The starting design is a nanobody modelled against ferrous iron transport protein A from Bacillota.

Target sequence: MNLNELELHQKGKILNINCKNSIKRRLLDLGMVKGTEVIPVLISPSGDPRAFEIRGTLIAIREDDTKLIEVE

Starting nanobody: QVQLVESGGGLVQAGDSLRLSCAASGRRFIAFEEGWFRQAPGKERERVASIENLSEDTDYADSVKGRFTISRDNAKRTLYLQMNTLKPEDTAVYYCAAQIGGDLDYWGQGTQVTVSS

A model of the two together, with the target as the first chain:
Amino acid sequence: MNLNELELHQKGKILNINCKNSIKRRLLDLGMVKGTEVIPVLISPSGDPRAFEIRGTLIAIREDDTKLIEVE
Amino acid sequence: QVQLVESGGGLVQAGDSLRLSCAASGRRFIAFEEGWFRQAPGKERERVASIENLSEDTDYADSVKGRFTISRDNAKRTLYLQMNTLKPEDTAVYYCAAQIGGDLDYWGQGTQVTVSS
């Protein structure tokens, strides 16, 4: 499944990042590597961007990127 | 849980430079977008400069392009605005802001910048 498909507070683990190279590199630098636990913690009324908890940090990521991130 | 505090404002002469700082404290975050806004007396608050975190794209109001530079230091959790070649029209209260998730917006209290001729 993709990261944008996780429900609020549903845990996922990163499988693959299929974003374009510049975004992928940035996400890797922020610690989003294969096996990293990710949890959506905030949903706006508009639905985008969403905030995710990753290793104790809140990271805001929009759906255009989260739909390209595979999780298990 | 998140606080933003601006510093670096003051009274300067036209042509001078200032560097504003916005220090973050509390829970660690990587915002979707961070930026500097300003409000002069009797005017609406306007965006001065912004940076989108993942793309690192920057955007500037036309009135400050070429003179102001936004940057951030993640290790210090600090956002900067380097203001060069200041003009009296840059006089305003400057605010930093961060969009962390959905509708979460965090704002600082503001720092006064006054530019005399």
């Amino acid at each position: 499944m993709n990261l944008n498909e996780l429900e609020l507070h549903q845990k996922g683990k990163i499988l693959n990042i299929n974003c374009k190279n510049s975004i992928k590199r940035r996400l890797l630098d922020l610690g989003m590597v294969k096996g990293t636990e990710v949890i959506p913690v905030l949903i706006s009324p508009s639905g985008d961007p969403r905030a995710f908890e990753i290793r104790g940090t809140l990271i805001a990521i929009r759906e255009d990127d989260t739909k390209l991130i595979e999780v298990e | 849980q998140v606080q933003l505090v601006e510093s670096g404002g003051g009274l300067v002469q036209a042509g001078d430079s200032l560097r504003l700082s916005c220090a973050a404290s509390g829970r660690r975050f990587i915002a979707f977008e961070e930026g500097w806004f300003r409000q002069a007396p009797g005017k609406e608050r306007e965006r001065v400069a912004s940076i989108e975190n993942l793309s690192e794209d920057t955007d500037y109001a036309d009135s400050v392009k070429g003179r102001f530079t936004i940057s951030r230091d993640n290790a210090k959790r600090t956002l900067y605005l380097q203001m060069n070649t200041l003009k009296p029209e840059d006089t305003a209260v400057y605010y930093c802001a961060a969009q962390i998730g959905g509708d979460l917006d965090y704002w600082g209290q503001g720092t006064q910048v006054t530019v005399s001729s």

Numbering runs sequentially along each chain, without an antibody scheme. The binder's CDR1 loop lies along a target strand, where Arg28 and Ile30 form backbone hydrogen bonds with target Leu58, and Ile30 also with target Ala60. Binder Arg27 and Glu52 form salt bridges with target Glu53 and Arg62, respectively. CDR2 meets the target helix bearing Arg26 and Leu27, while CDR3 rests against target Leu42, Pro45 and Leu58.

All structures and outcomes here are computed, and none has been confirmed by experiment. Each design is compared with the reference, the best so far.

Problem: How does Ile30Ala/Asn53Asp, in CDR1 and CDR2, compare with the start?

Solution: It ranks far higher and becomes the reference. Ala30 keeps isoleucine's backbone bonds and its packing against target Leu30 and Ile59. Asp53 replaces hydrogen bonds to target Arg26 with a salt bridge. Binder Asn74 now bonds to that arginine, binder Arg72 sits near it despite their like charges, and binder Leu54 reaches target Ile61. Charge pairing and reduced bulk may both help.

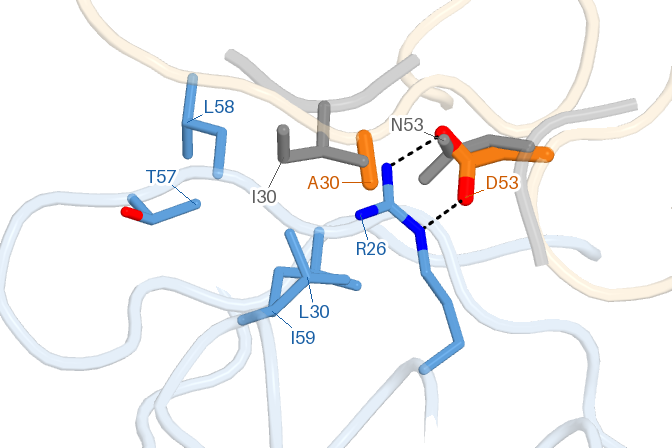
Ile30Ala/Asn53Asp, with old side chains gray, new ones orange, and target residues including Arg26, Leu30 and Ile59 blue. Only one of the repeated predictions is pictured each time, with dashes for its possible hydrogen bonds; only those that persist from model to model count as bonds in the text.

Problem: What does Ala31Leu/Asp103Tyr do in CDR1 and CDR3?

Solution: The design ranks far lower. The original residues only graze target Ala60 and Pro45, respectively. Both replacements are larger, but the complex cannot be placed reliably, so contacts offer no explanation.

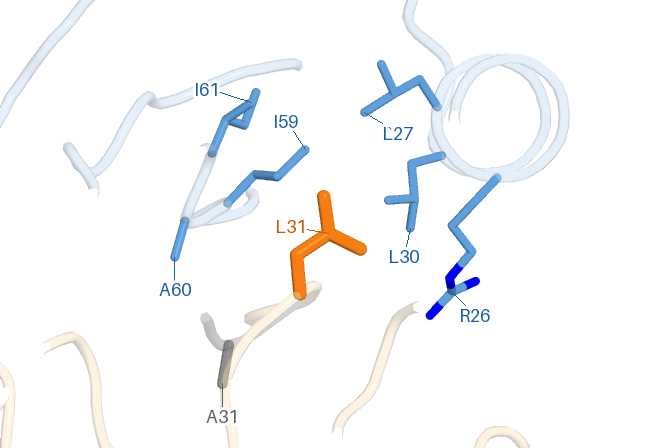
Ala31Leu near target Ile59, Ala60 and Ile61.

Problem: How does Phe32Tyr/Gly101Asn/Asp103Ser fare in the same loops?

Solution: It is predicted to bind better, and all three changes carry forward. Tyr32 retains the ring's contact with target Pro49 and Arg62. Asn101 settles against target Ser44 and Pro49, which glycine hardly reaches, and Ser103 trades a glancing contact for a hydrogen bond to the backbone of target Ile43. Small polar groups seem to suit this target loop, though the credit cannot be divided here.

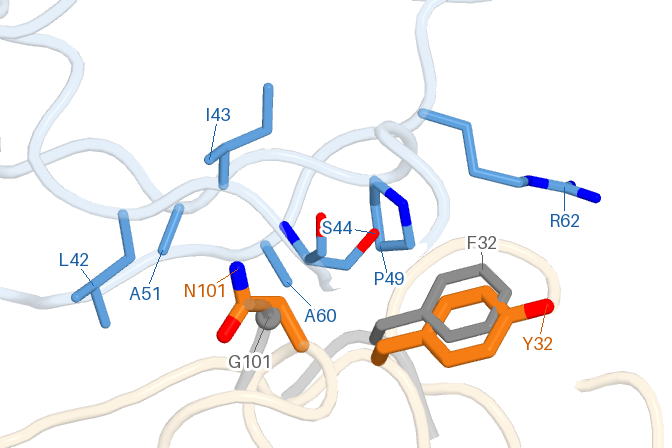
Phe32Tyr/Gly101Asn with target Ser44, Pro49 and Arg62.

Problem: What follows from Gly102Asp in CDR3?

Solution: The modelled interaction gets stronger, making this the reference. Glycine merely brushes target Pro45, whereas aspartate hydrogen-bonds to target Ser44 and Ser46, including the latter's backbone. Binder Asn101 also gains a bond to the backbone of target Ile43. A carboxylate accepts bonds from hydroxyls and backbone amides, which plausibly explains the gain.

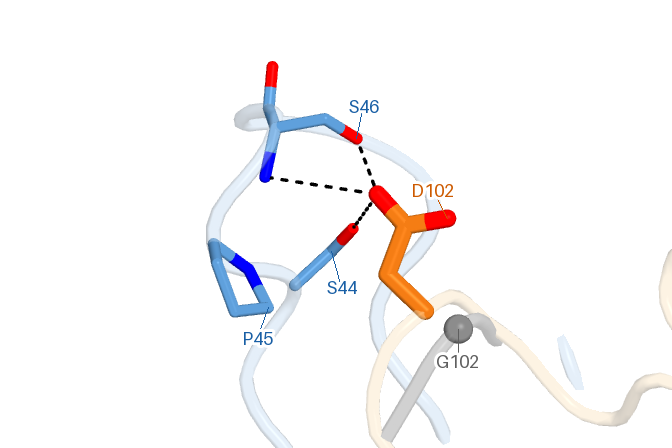
Gly102Asp beside target Ser44, Pro45 and Ser46.

Problem: What happens with Ala31Leu alone in CDR1?

Solution: Predicted affinity is far lower. Alanine lightly touches target Ala60, while leucine yields no dependable binding arrangement. There may be little room beside the paired backbones.

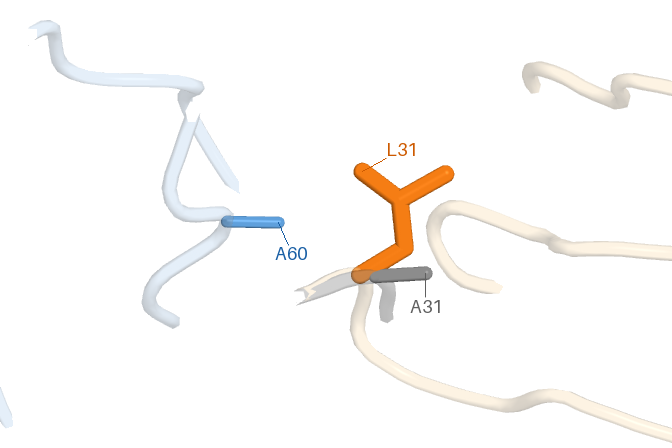
Ala31Leu with target Ala60.

Problem: Where does Asp102His, in CDR3, rank?

Solution: It ranks lower. Histidine only skims target Pro45 and Pro49, giving up aspartate's bonds to the target serines. Binder Asn101 also loses its bonds to the backbone of target Ile43 and Pro49, suggesting that aspartate helps position its neighbour.

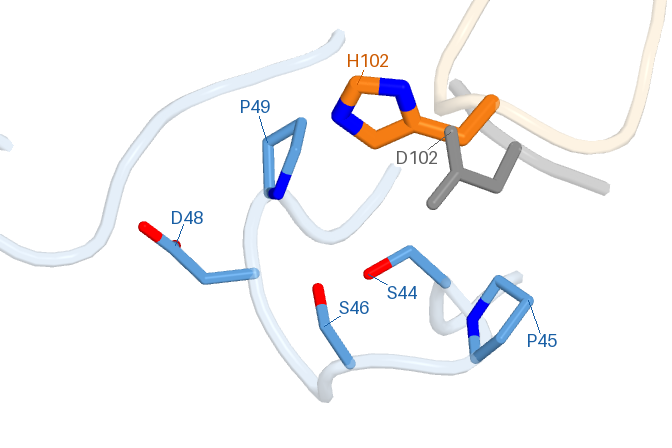
Asp102His by target Ser44, Pro45, Ser46 and Pro49.

Problem: What is the effect of Leu54Tyr in CDR2?

Solution: It comes out far behind in the prediction. Tyrosine still lies against target Arg26 and Leu27 and adds a bond to the backbone of target Ala60. However, packing with target Ile61 disappears, and binder Asn74 lets go of Arg26. Leucine probably fits this largely hydrophobic spot between helix and strand better than a long, polar-tipped ring.

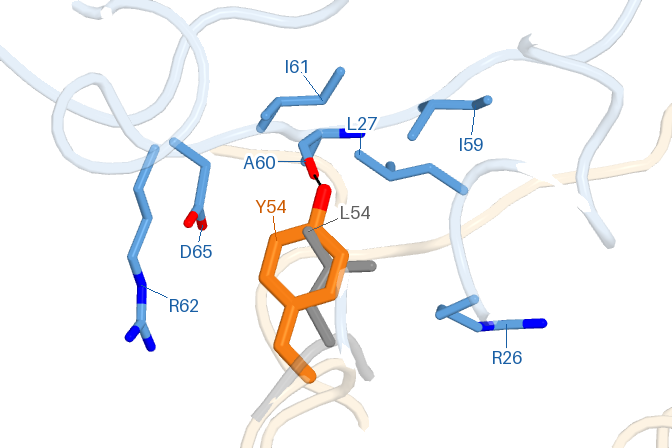
Leu54Tyr among target Arg26, Leu27, Ala60 and Ile61.

Problem: How does Ala31Leu/Ile100Leu, in CDR1 and CDR3, compare?

Solution: It is predicted to bind much worse. Leu31 now contacts target Leu58, while residue 100 shifts from there to target Leu42 and Ala51. Binder Tyr32 gains a hydrogen bond, but Phe29 leaves target Leu58, Ala30 leaves target Ile59, and Asn101 loses its bond to target Ile43. Crowding at position 31 could suffice, so Ile100Leu cannot be judged separately.

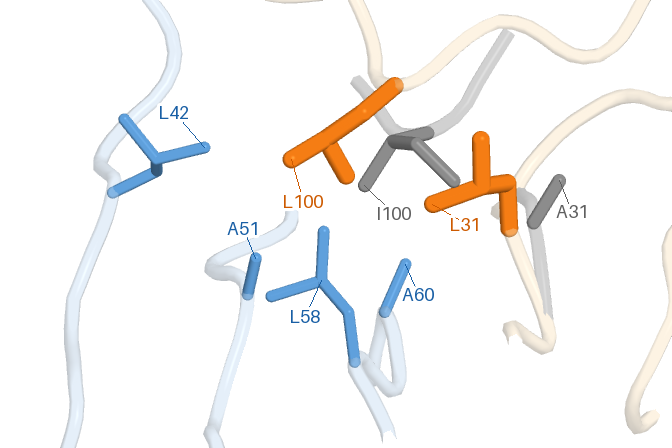
Ala31Leu/Ile100Leu with target Leu42, Ala51, Leu58 and Ala60.

Problem: What comes of Arg28Asn/Asn101His/Tyr106Phe, across CDR1 and CDR3?

Solution: The modelled interaction gets much weaker. Asn28 preserves arginine's contacts, and Phe106 loses only a faint touch on target Leu58. His101 fits against the target loop but exchanges bonds to the backbone of its Ile43 and Pro49 for bonding at Ser44. Binder Ser103 and Phe29 lose their contacts too. Disturbed loop bonding is a plausible cause, though not an isolated one.

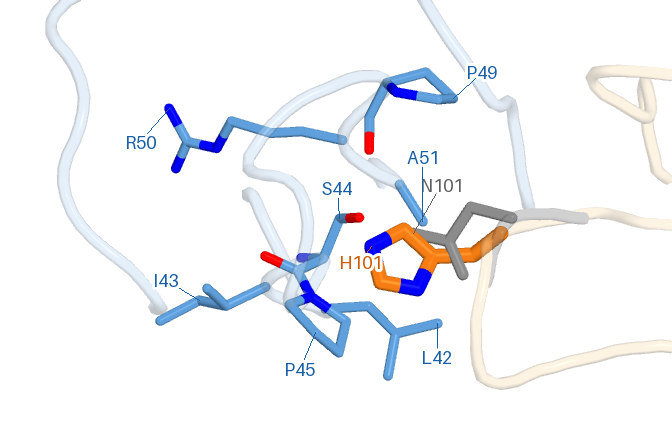
Asn101His beside target Ile43, Ser44 and Pro49.

Problem: How does Asn101Gly in CDR3 affect the ranking?

Solution: The design ranks far lower. Glycine scarcely reaches target Ser44 and has no side-chain amide to bond with the target backbone. Binder Asp102 loses its bond to target Ser44, and Ser103 its bond to target Ile43, so Asn101 appears to organize this stretch.

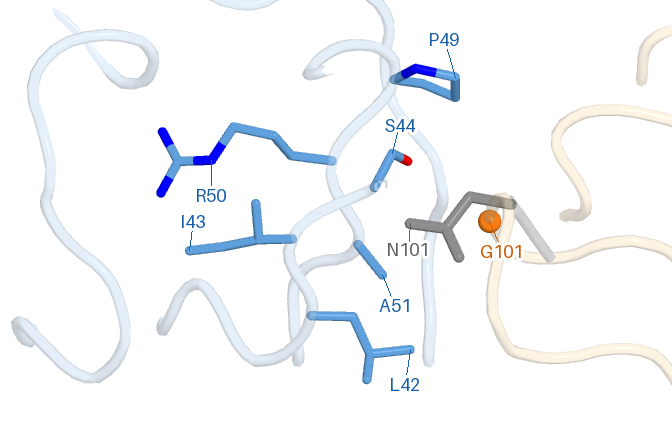
Asn101Gly with target Ile43, Ser44 and Pro49.

Problem: What about Phe29Leu/Leu54Tyr/Ser103Tyr, one change in each CDR?

Solution: Predicted binding is far worse. The reference uses these residues to engage the target's strand, helix and loop, respectively, but the new placement is too uncertain to interpret. Leu54Tyr, costly alone, may account for the drop.

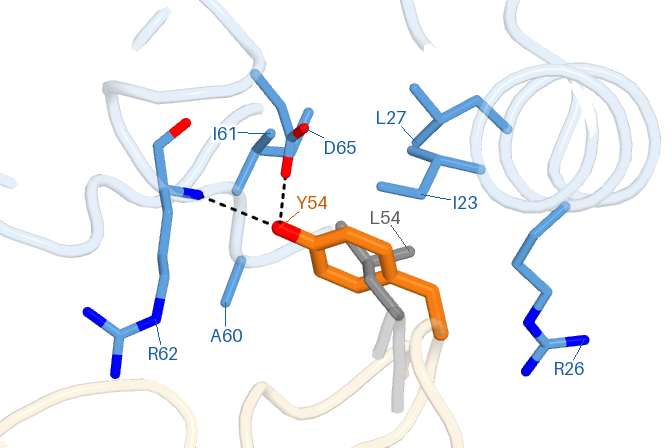
Leu54Tyr near target Ile23, Arg26, Leu27 and Ile61.

Problem: How does Phe29Leu/Tyr32Phe/Ser103Tyr do in CDR1 and CDR3?

Solution: It falls far behind in the prediction. Leu29 and Phe32 keep their packing partners. Tyr103 lies across target Ile43, Ser44 and Pro45 without serine's hydrogen bond, and bonds from binder Asn74 to target Arg26 and binder Asn101 to target Pro49 vanish. Added packing may not repay lost bonds, but no single change can be blamed.

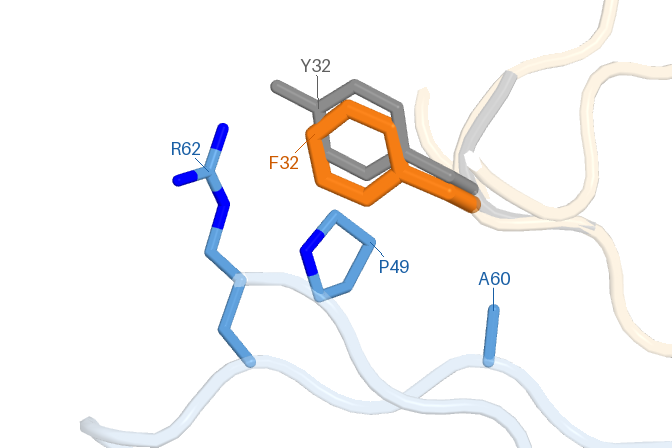
Tyr32Phe with target Pro49, Ala60 and Arg62.

Problem: What results from Glu52Asp/Asp53Ala in CDR2?

Solution: Predicted affinity is much lower. The shorter Asp52 still pairs with target Arg62. Ala53 holds target Arg26 only through a backbone hydrogen bond, and binder Asn74 stops packing against that arginine. The lost salt bridge is the likelier cause, although shortening residue 52 may contribute.

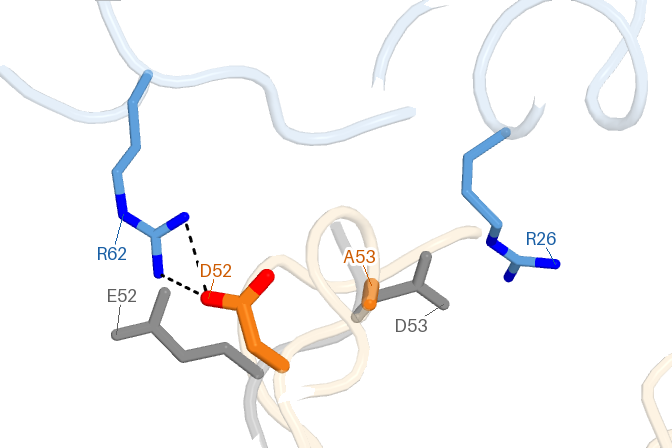
Glu52Asp/Asp53Ala with target Arg26 and Arg62.

Problem: Where does Phe29Leu/Asn101Gly, in CDR1 and CDR3, stand?

Solution: It ranks far below the reference. Leu29 hardly reaches target Leu58, against which phenylalanine rests. Gly101 again loses asparagine's bonds and some of its neighbours', which could explain the result by itself. A new bond from binder Tyr32 to target Arg62 does not compensate.

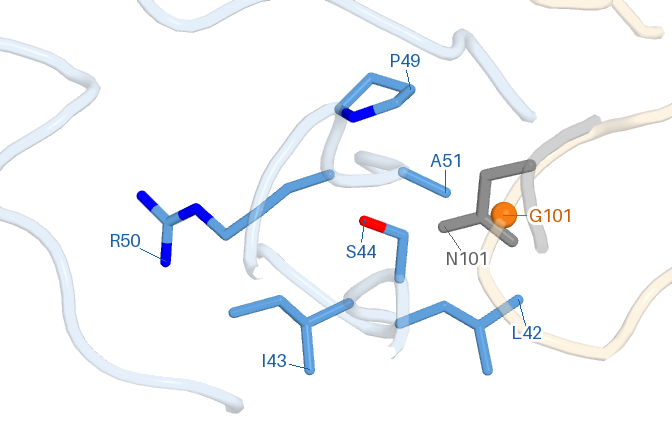
Asn101Gly near target Leu42, Ile43, Ser44 and Pro49.

Problem: How does Ala30Asp/Leu54Ile/Tyr106Arg, spanning the CDRs, perform?

Solution: It is predicted to bind far worse, and no trustworthy arrangement shows why. Aspartate would put a charge where alanine meets hydrophobic target Leu30 and Ile59, but the reshaped residue 54 or the charged residue 106 could also matter.

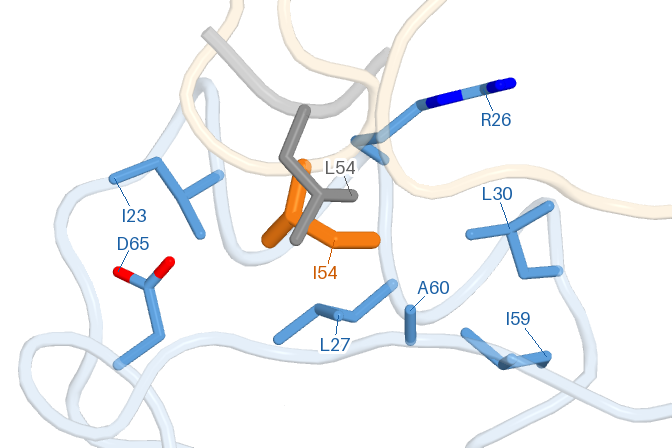
Leu54Ile among target Arg26, Leu27, Leu30 and Ile59.

Problem: What does Leu54Tyr/Ile100Leu do in CDR2 and CDR3?

Solution: The modelled interaction becomes far weaker. Tyr54 keeps target Arg26 but loses target Leu27 and Ile61. Leu100 stays against target Leu58, while binder Phe29, Asn74 and Asn101 lose contacts. This agrees with Leu54Tyr alone and leaves Ile100Leu unresolved.

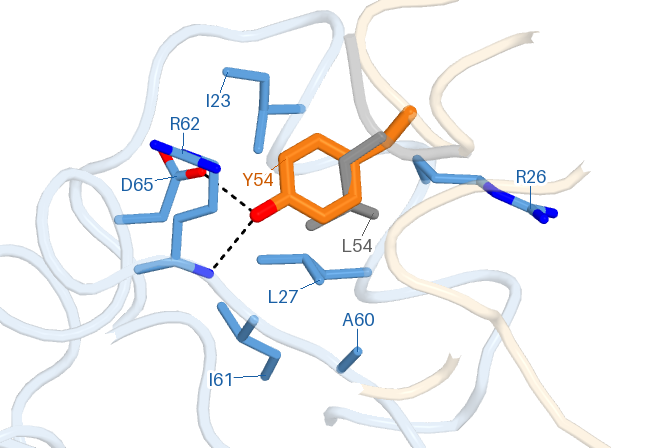
Leu54Tyr with target Arg26, Leu27 and Ile61.

The best design overall carries Ile30Ala/Phe32Tyr/Asn53Asp/Gly101Asn/Gly102Asp/Asp103Ser. It ranks far higher than the start, and its interface is predicted with confidence.

Final sequence: QVQLVESGGGLVQAGDSLRLSCAASGRRFAAYEEGWFRQAPGKERERVASIEDLSEDTDYADSVKGRFTISRDNAKRTLYLQMNTLKPEDTAVYYCAAQINDSLDYWGQGTQVTVSS

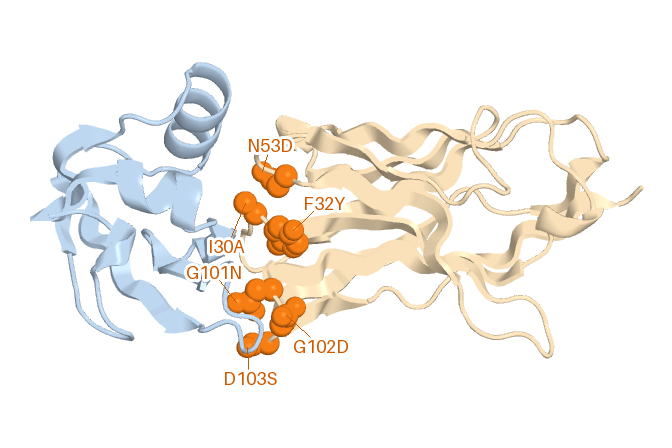
The final complex, with the target pale blue, the binder pale orange and side chains that differ from the start as orange spheres.

For this target, the predictions favor a binder that engages three neighbouring surfaces. Along the target strand from Leu58 to Ala60, they favor backbone pairing through binder positions 28 and 30, with small residues at 30 and 31 and hydrophobic support from Phe29 and Ile100. Binder Arg27 pairs with target Glu53, while an aromatic ring at 32 and an acid at 52 meet target Arg62.

At the target helix, they favor an acid at binder position 53 facing target Arg26, and leucine at 54 against target Leu27 and Ile61. At the target loop from Ile43 to Pro49, they favor compact hydrogen-bonding side chains: binder Asn101, Asp102 and Ser103.

Single changes give the clearest predicted warnings, against leucine at binder position 31, tyrosine at 54, glycine at 101 and histidine at 102. Charge at 30, tyrosine at 103 and loss of the acid at 53 also look unfavorable, though that evidence comes only from combined changes.